Substitutions in a minibinder against the antitermination factor NusB

The binder covers a mostly helical, largely hydrophobic surface of transcription antitermination factor NusB from Peptostreptococcaceae, where a few polar and charged side chains accompany aliphatic and aromatic ones. All structures and outcomes here are computed predictions, and none is measured in a laboratory.

Target sequence: MDAREVGFKVLCDIEKNDNYSNIAINKHFKNLEISDMDRGLATELIYGVIENKYYLDYIINKLSKIKVKKMSTYVTIFLRMGTYQILFLASISDYAAVNETVKLSKK

Starting binder, 78 residues: NIDEFLEYADIFKRAVNGEPFTEEDKEKIKSNPSIFFAAAAIYLLLGYAMSNADDDDDDEIEEAAEEVIEEGEEVLAE

Binder helix 1 lies against target Tyr55, Tyr58, Ile59 and Lys62, while helix 3 covers a patch that includes target Leu63, Phe78, Leu79 and Ile86. Each mutant is built on and compared with the reference, the best design so far, which is initially the starting binder.

For p.Ala49Leu, predicted binding improves relative to the reference. This helix 3 position meets target Phe78 and Leu79 before and after, and the larger leucine probably fills the space against them better. Binder Leu45 and Tyr48 also gain contact with target Val98, although Leu45 leaves target Phe78. The mutant becomes the reference.

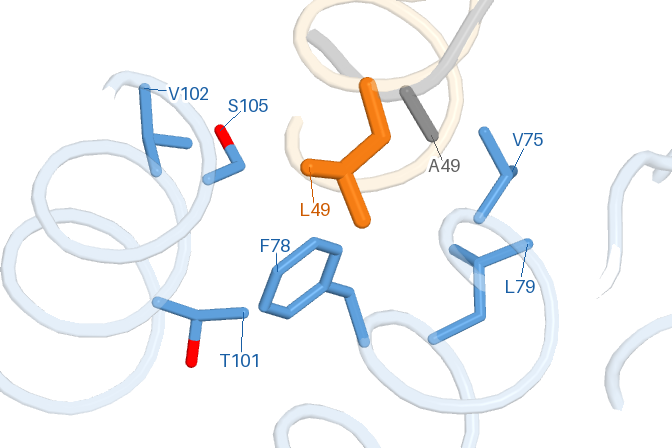
Close-up of p.Ala49Leu, with the old side chain gray, the new one orange and target residues, including Phe78 and Leu79, blue. Here and below, any dashes link polar atoms that lie close in one sampled model; the text goes by what most predictions agree on, which may be fewer bonds.

The substitution p.Leu6Phe is worth a look, because it hardly moves predicted binding. On helix 1, the ring keeps the leucine's contacts with target Tyr58 and Lys62 and adds Ile59, apparently to little benefit. Leu6 stays.

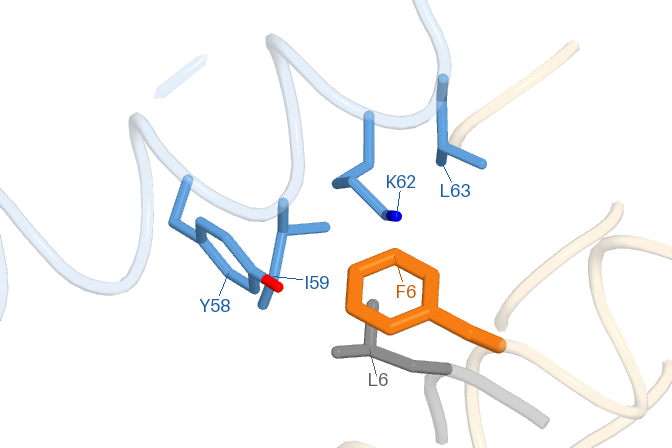
The p.Leu6Phe site with target Tyr58, Ile59, Lys62 and Leu63.

In this model, p.Ala38Leu/p.Tyr43Phe appears to leave the binder worse at binding the target. Both helix 3 positions originally only graze the surface; now Leu38 rests on target Ile86 and Phe43 on target Leu63. These closer contacts do not explain the loss, and the pair is dropped.

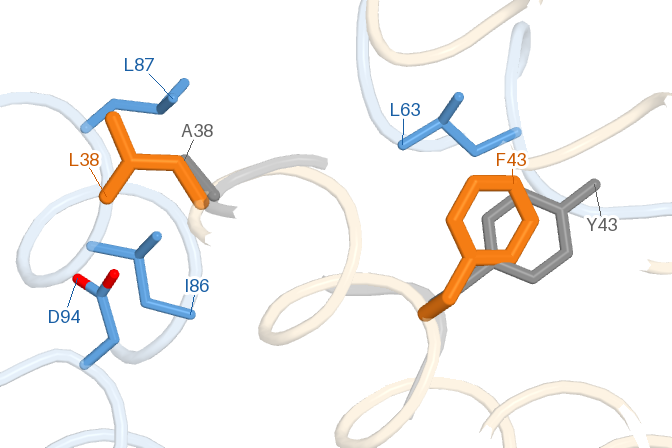
The p.Ala38Leu/p.Tyr43Phe sites with target Leu63, Ile86, Leu87 and Asp94.

Introducing p.Leu44Ile keeps predicted affinity about the same. Binder Leu44, on helix 3, has no stable target partner, and isoleucine only brushes target Val98, suggesting a peripheral position. The reference is unchanged.

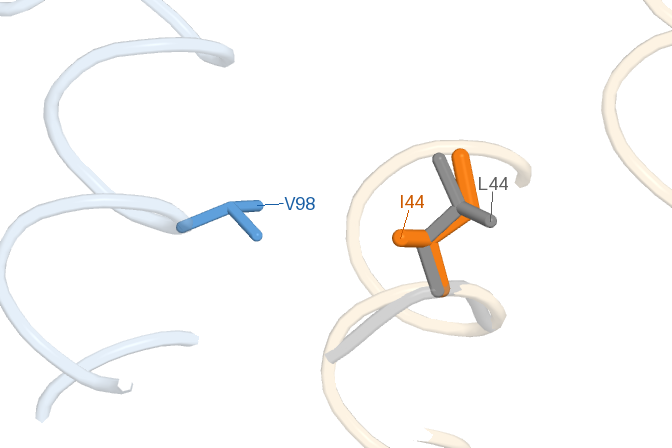
The p.Leu44Ile site with target Val98.

Introduced into this binder, p.Tyr43Leu/p.Asp56Met is an essentially neutral change for modelled binding. Leu43 sits more closely on target Leu63 than tyrosine does, and binder Lys13 gains a hydrogen bond to that residue's backbone. Position 56, on helix 4, makes no lasting target contact in either form. Neither substitution is kept.

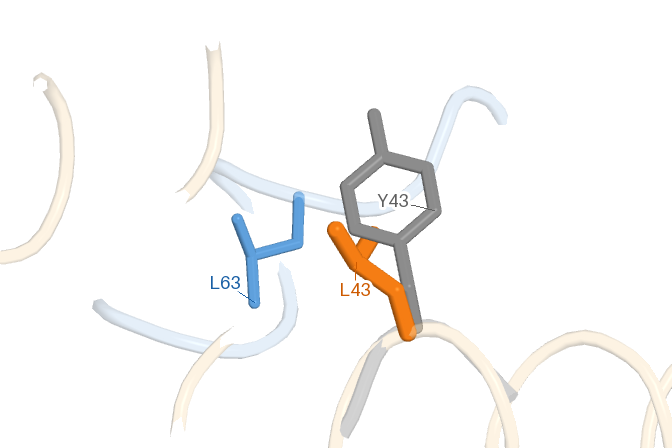
The p.Tyr43Leu site with target Leu63.

The predicted effect of p.Ala38Arg/p.Ile42Glu on binding is roughly neutral. Arg38 settles against target Ile86. Glu42, also on helix 3, gives up the isoleucine's contacts with target Ile86 and Leu87, but stays against target Leu63 and Thr83 and hydrogen bonds to the latter. Gains may offset losses, and the reference stands.

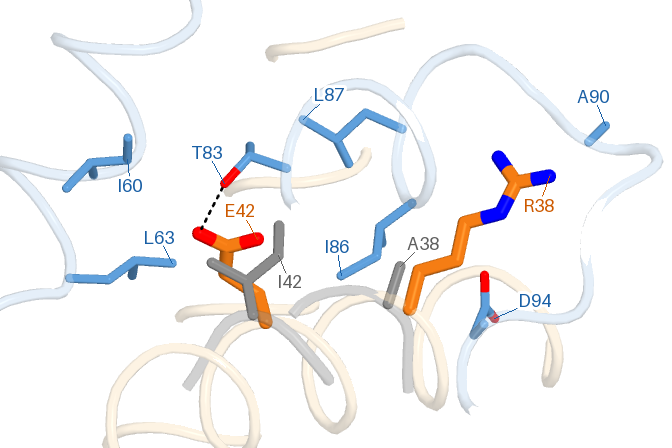
The p.Ala38Arg/p.Ile42Glu sites with target Leu63, Thr83, Ile86 and Leu87.

For p.Ala38Lys/p.Ala53Glu, computed binding improves over the reference. Where alanine only skims the target, Lys38 lies along target Ile86, hydrogen bonds to its backbone and forms a salt bridge with target Asp94. Lysine's hydrocarbon stem and charged tip suit such a mixed site. Binder loop residue 53 loses a faint contact with target Val75 and finds no stable replacement. Lys38 is thus the likelier contributor, but no mutant isolates it. Both substitutions enter the reference.

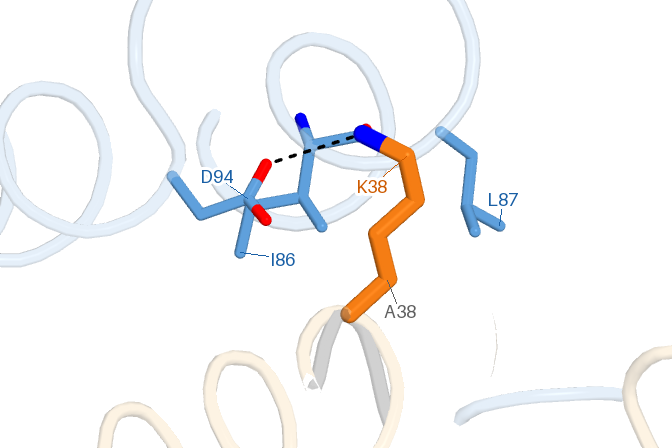
The p.Ala38Lys site with target Ile86, Leu87 and Asp94.

The mutant p.Leu44Met merits a look, because predicted binding scarcely shifts. Like leucine, methionine finds no consistent target partner here, and binder Tyr43 loses contact with target Leu63 at no evident cost. Leu44 is retained.

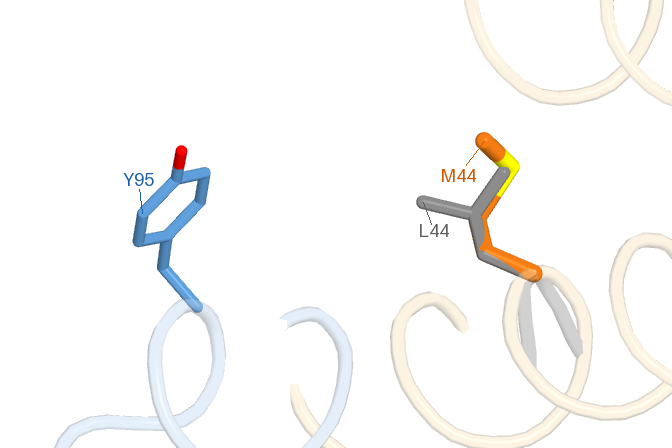
The p.Leu44Met site with target Tyr95.

In this model, p.Leu6Phe, now on the updated reference, appears to leave binding no better or worse. The ring adds target Ile59 and Leu63 to the existing Tyr58 and Lys62 contacts, while binder Lys13 loses its hydrogen bond to the backbone of target Lys62. These changes may cancel, and Leu6 remains.

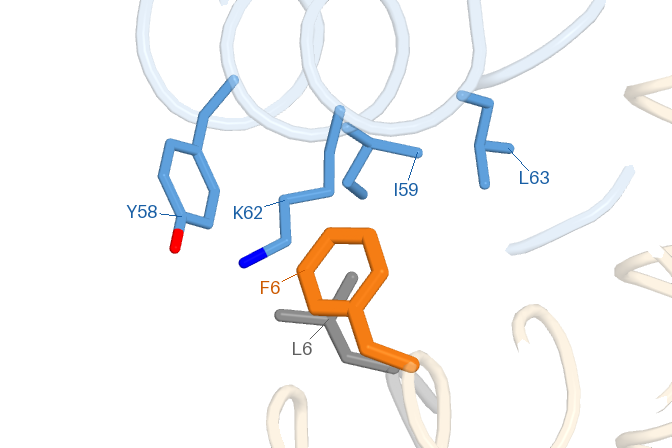
The p.Leu6Phe site beside target Tyr58, Ile59, Lys62 and Leu63.

Introducing p.Ile2Val largely preserves expected affinity. Isoleucine, at the start of helix 1, rests on target Tyr55 and Tyr58, whereas the shorter valine only just reaches target Tyr55 and Ile59. Packing here seems to matter little, and the substitution is not adopted.

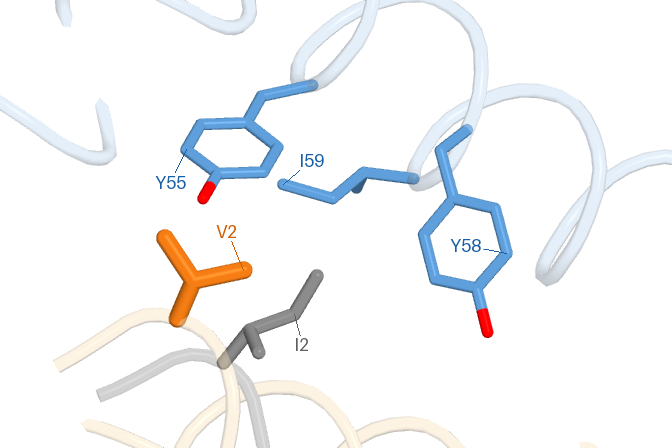
The p.Ile2Val site with target Tyr55, Tyr58 and Ile59.

Placed in this binder, p.Leu6Val is close to neutral for predicted binding. Valine still reaches target Tyr58 and Lys62, so a smaller side chain appears sufficient. The reference keeps leucine.

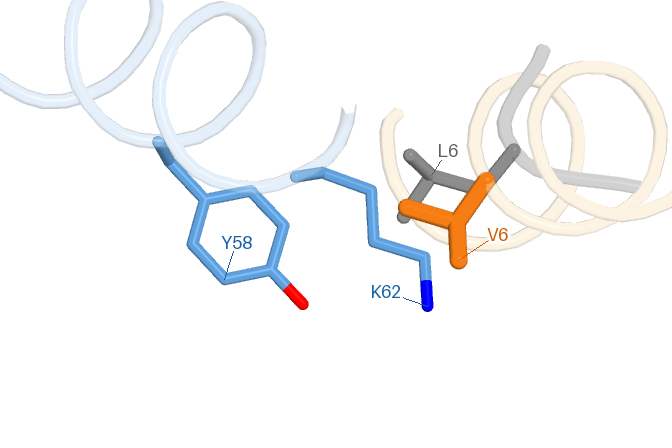
The p.Leu6Val site with target Tyr58 and Lys62.

The computed effect of p.Leu6Gln/p.Leu45Met on binding is about neutral. Gln6 trades packing against target Tyr58 for a hydrogen bond to it, and remains against target Lys62. On helix 3, Met45 preserves the leucine's contacts with target Leu79, Gly82, Val98 and Thr101 and adds Thr83, as befits a flexible hydrophobic residue of similar size. Neither is carried forward.

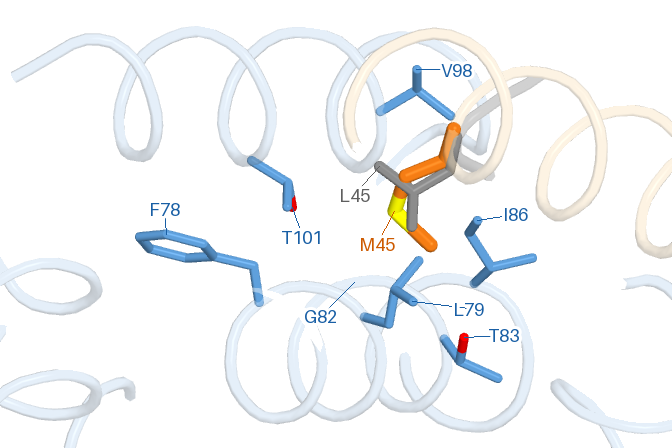
The p.Leu45Met site with target Leu79, Gly82, Thr83, Val98 and Thr101.

For p.Leu49His, predicted binding deteriorates relative to the reference. Histidine still meets target Phe78 and Leu79, but its polar ring probably suits them less well. Elsewhere, binder Lys38 loses its salt bridge to target Asp94 and shifts its hydrogen bond from the backbone of target Ile86 to that of Leu87. A new salt bridge between binder Asp58 and target Lys65 apparently does not compensate. Leu49 stays.

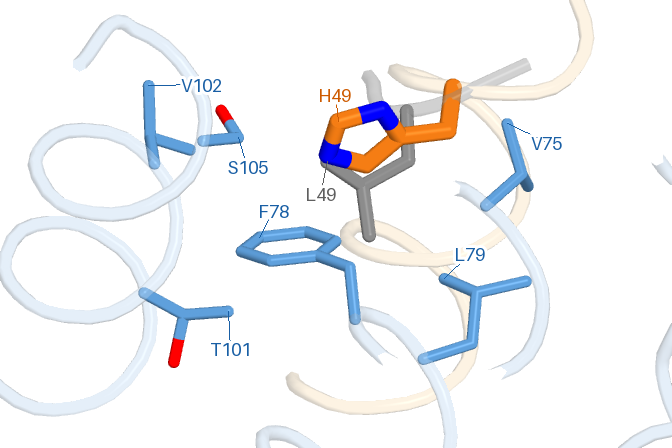
The p.Leu49His site with target Val75, Phe78, Leu79 and Val102.

The substitution p.Leu45Ala is worth examining, because it severely impairs predicted binding. Leucine spans target Leu79, Gly82, Val98 and Thr101, whereas alanine makes only glancing contact with Leu79 and Val98. Glycine has no side chain, so target Gly82 plausibly leaves a hollow that leucine or methionine can fill and alanine cannot. The salt bridge from binder Lys38 to target Asp94 also disappears. The mutant is discarded.

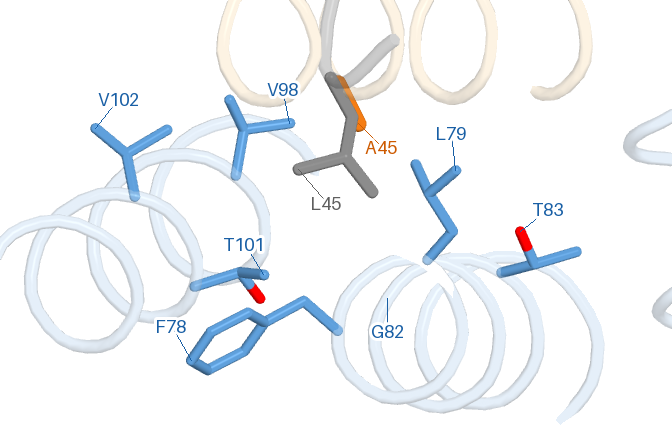
The p.Leu45Ala site with target Leu79, Gly82, Val98 and Thr101.

In this model, p.Ile2Val/p.Tyr43Pro appears to leave the binder poorer at binding NusB. Val2 lacks the isoleucine's hold on target Tyr55 and Tyr58, and Pro43 largely withdraws from target Leu63. Binder Met50 loses target Ile66 and Met71, although binder Asn52 gains a hydrogen bond to target Ser105. Since p.Ile2Val alone is about neutral, suspicion falls on proline, which lacks a backbone amide hydrogen and may distort helix 3. The reference is retained.

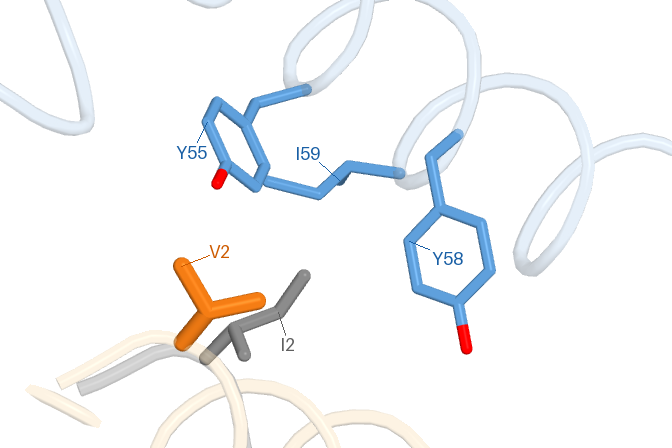
The p.Ile2Val site beside target Tyr55, Tyr58 and Ile59.

Introducing p.Lys38Phe/p.Ala41Trp sharply lowers predicted affinity. In the reference, both helix 3 residues lie against target Ile86. The mutant cannot be placed reliably on the target, so its contacts are unknown. Phenylalanine cannot supply the lysine's polar bonds, and tryptophan may be too bulky for the alanine's space, but their effects cannot be separated. Both are dropped.

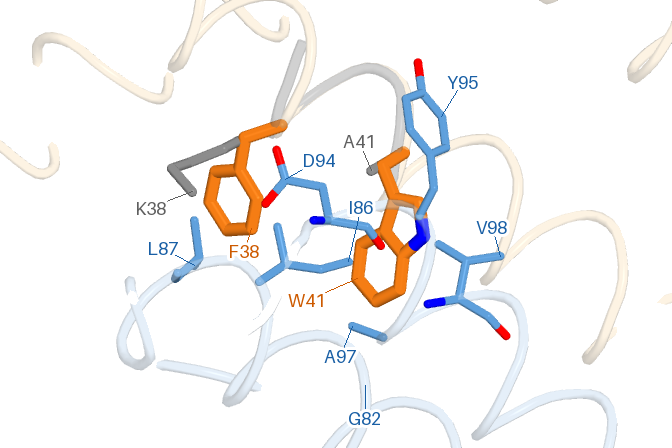
The p.Lys38Phe/p.Ala41Trp mutant laid onto the reference pose, with target Gly82, Ile86, Asp94 and Val98.

Introduced into this binder, p.Leu46Ile/p.Gly47Ile is an improvement for predicted binding. On helix 3, Ile46 keeps the leucine's contacts with target Leu63, Ser64 and Leu79, and position 47 has no stable target contact before or after. Binder Phe5 gains target Leu63, and binder Leu49 gains target Val102. Replacing a flexible glycine may steady the helix, or Ile46 may fit better; neither is tested alone. Both are carried forward.

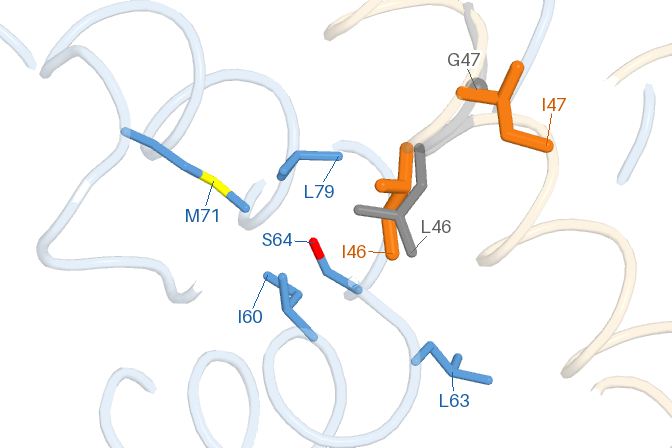
The p.Leu46Ile/p.Gly47Ile sites with target Leu63, Ser64, Met71 and Leu79.

The best design overall is p.Ala38Lys/p.Leu46Ile/p.Gly47Ile/p.Ala49Leu/p.Ala53Glu. It is predicted to bind far better than the starting binder, and its interface is modelled with confidence.

Final binder: NIDEFLEYADIFKRAVNGEPFTEEDKEKIKSNPSIFFKAAAIYLLIIYLMSNEDDDDDDEIEEAAEEVIEEGEEVLAE

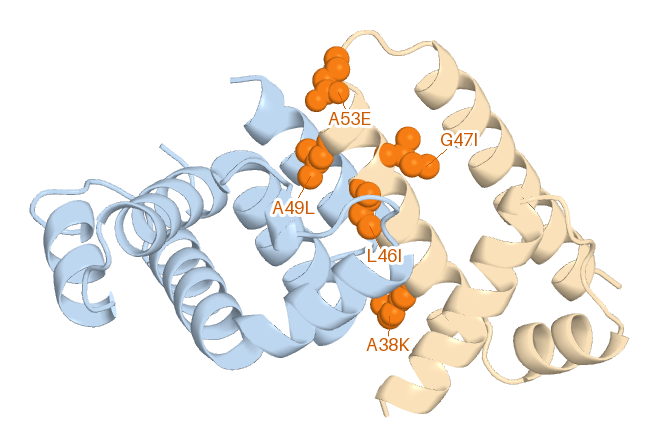
The final complex, with the target pale blue, the binder pale orange and side chains that differ from the start as orange spheres.

The predictions favor a binder whose helix 3 presents a well-filled hydrophobic face: leucine or methionine at 45 over target Gly82, leucine at 49 against target Phe78 and Leu79, and isoleucine at 46, together with Ile47, near target Leu63. Binder Ile42, Tyr48 and Met50 extend this face. The favored design also has lysine at 38, within reach of target Asp94 and the Ile86 backbone, and keeps a small alanine at 41. On helix 1, Phe5 covers target Ile59, Leu63 and Leu87, while positions 2 and 6, like 44 on helix 3, tolerate change without clear gain. The predictions argue against shrinking residue 45 or placing histidine at 49. Less certainly, because the evidence comes from paired substitutions, they also disfavor proline at 43, a large hydrophobic residue at 38 and bulk at 41.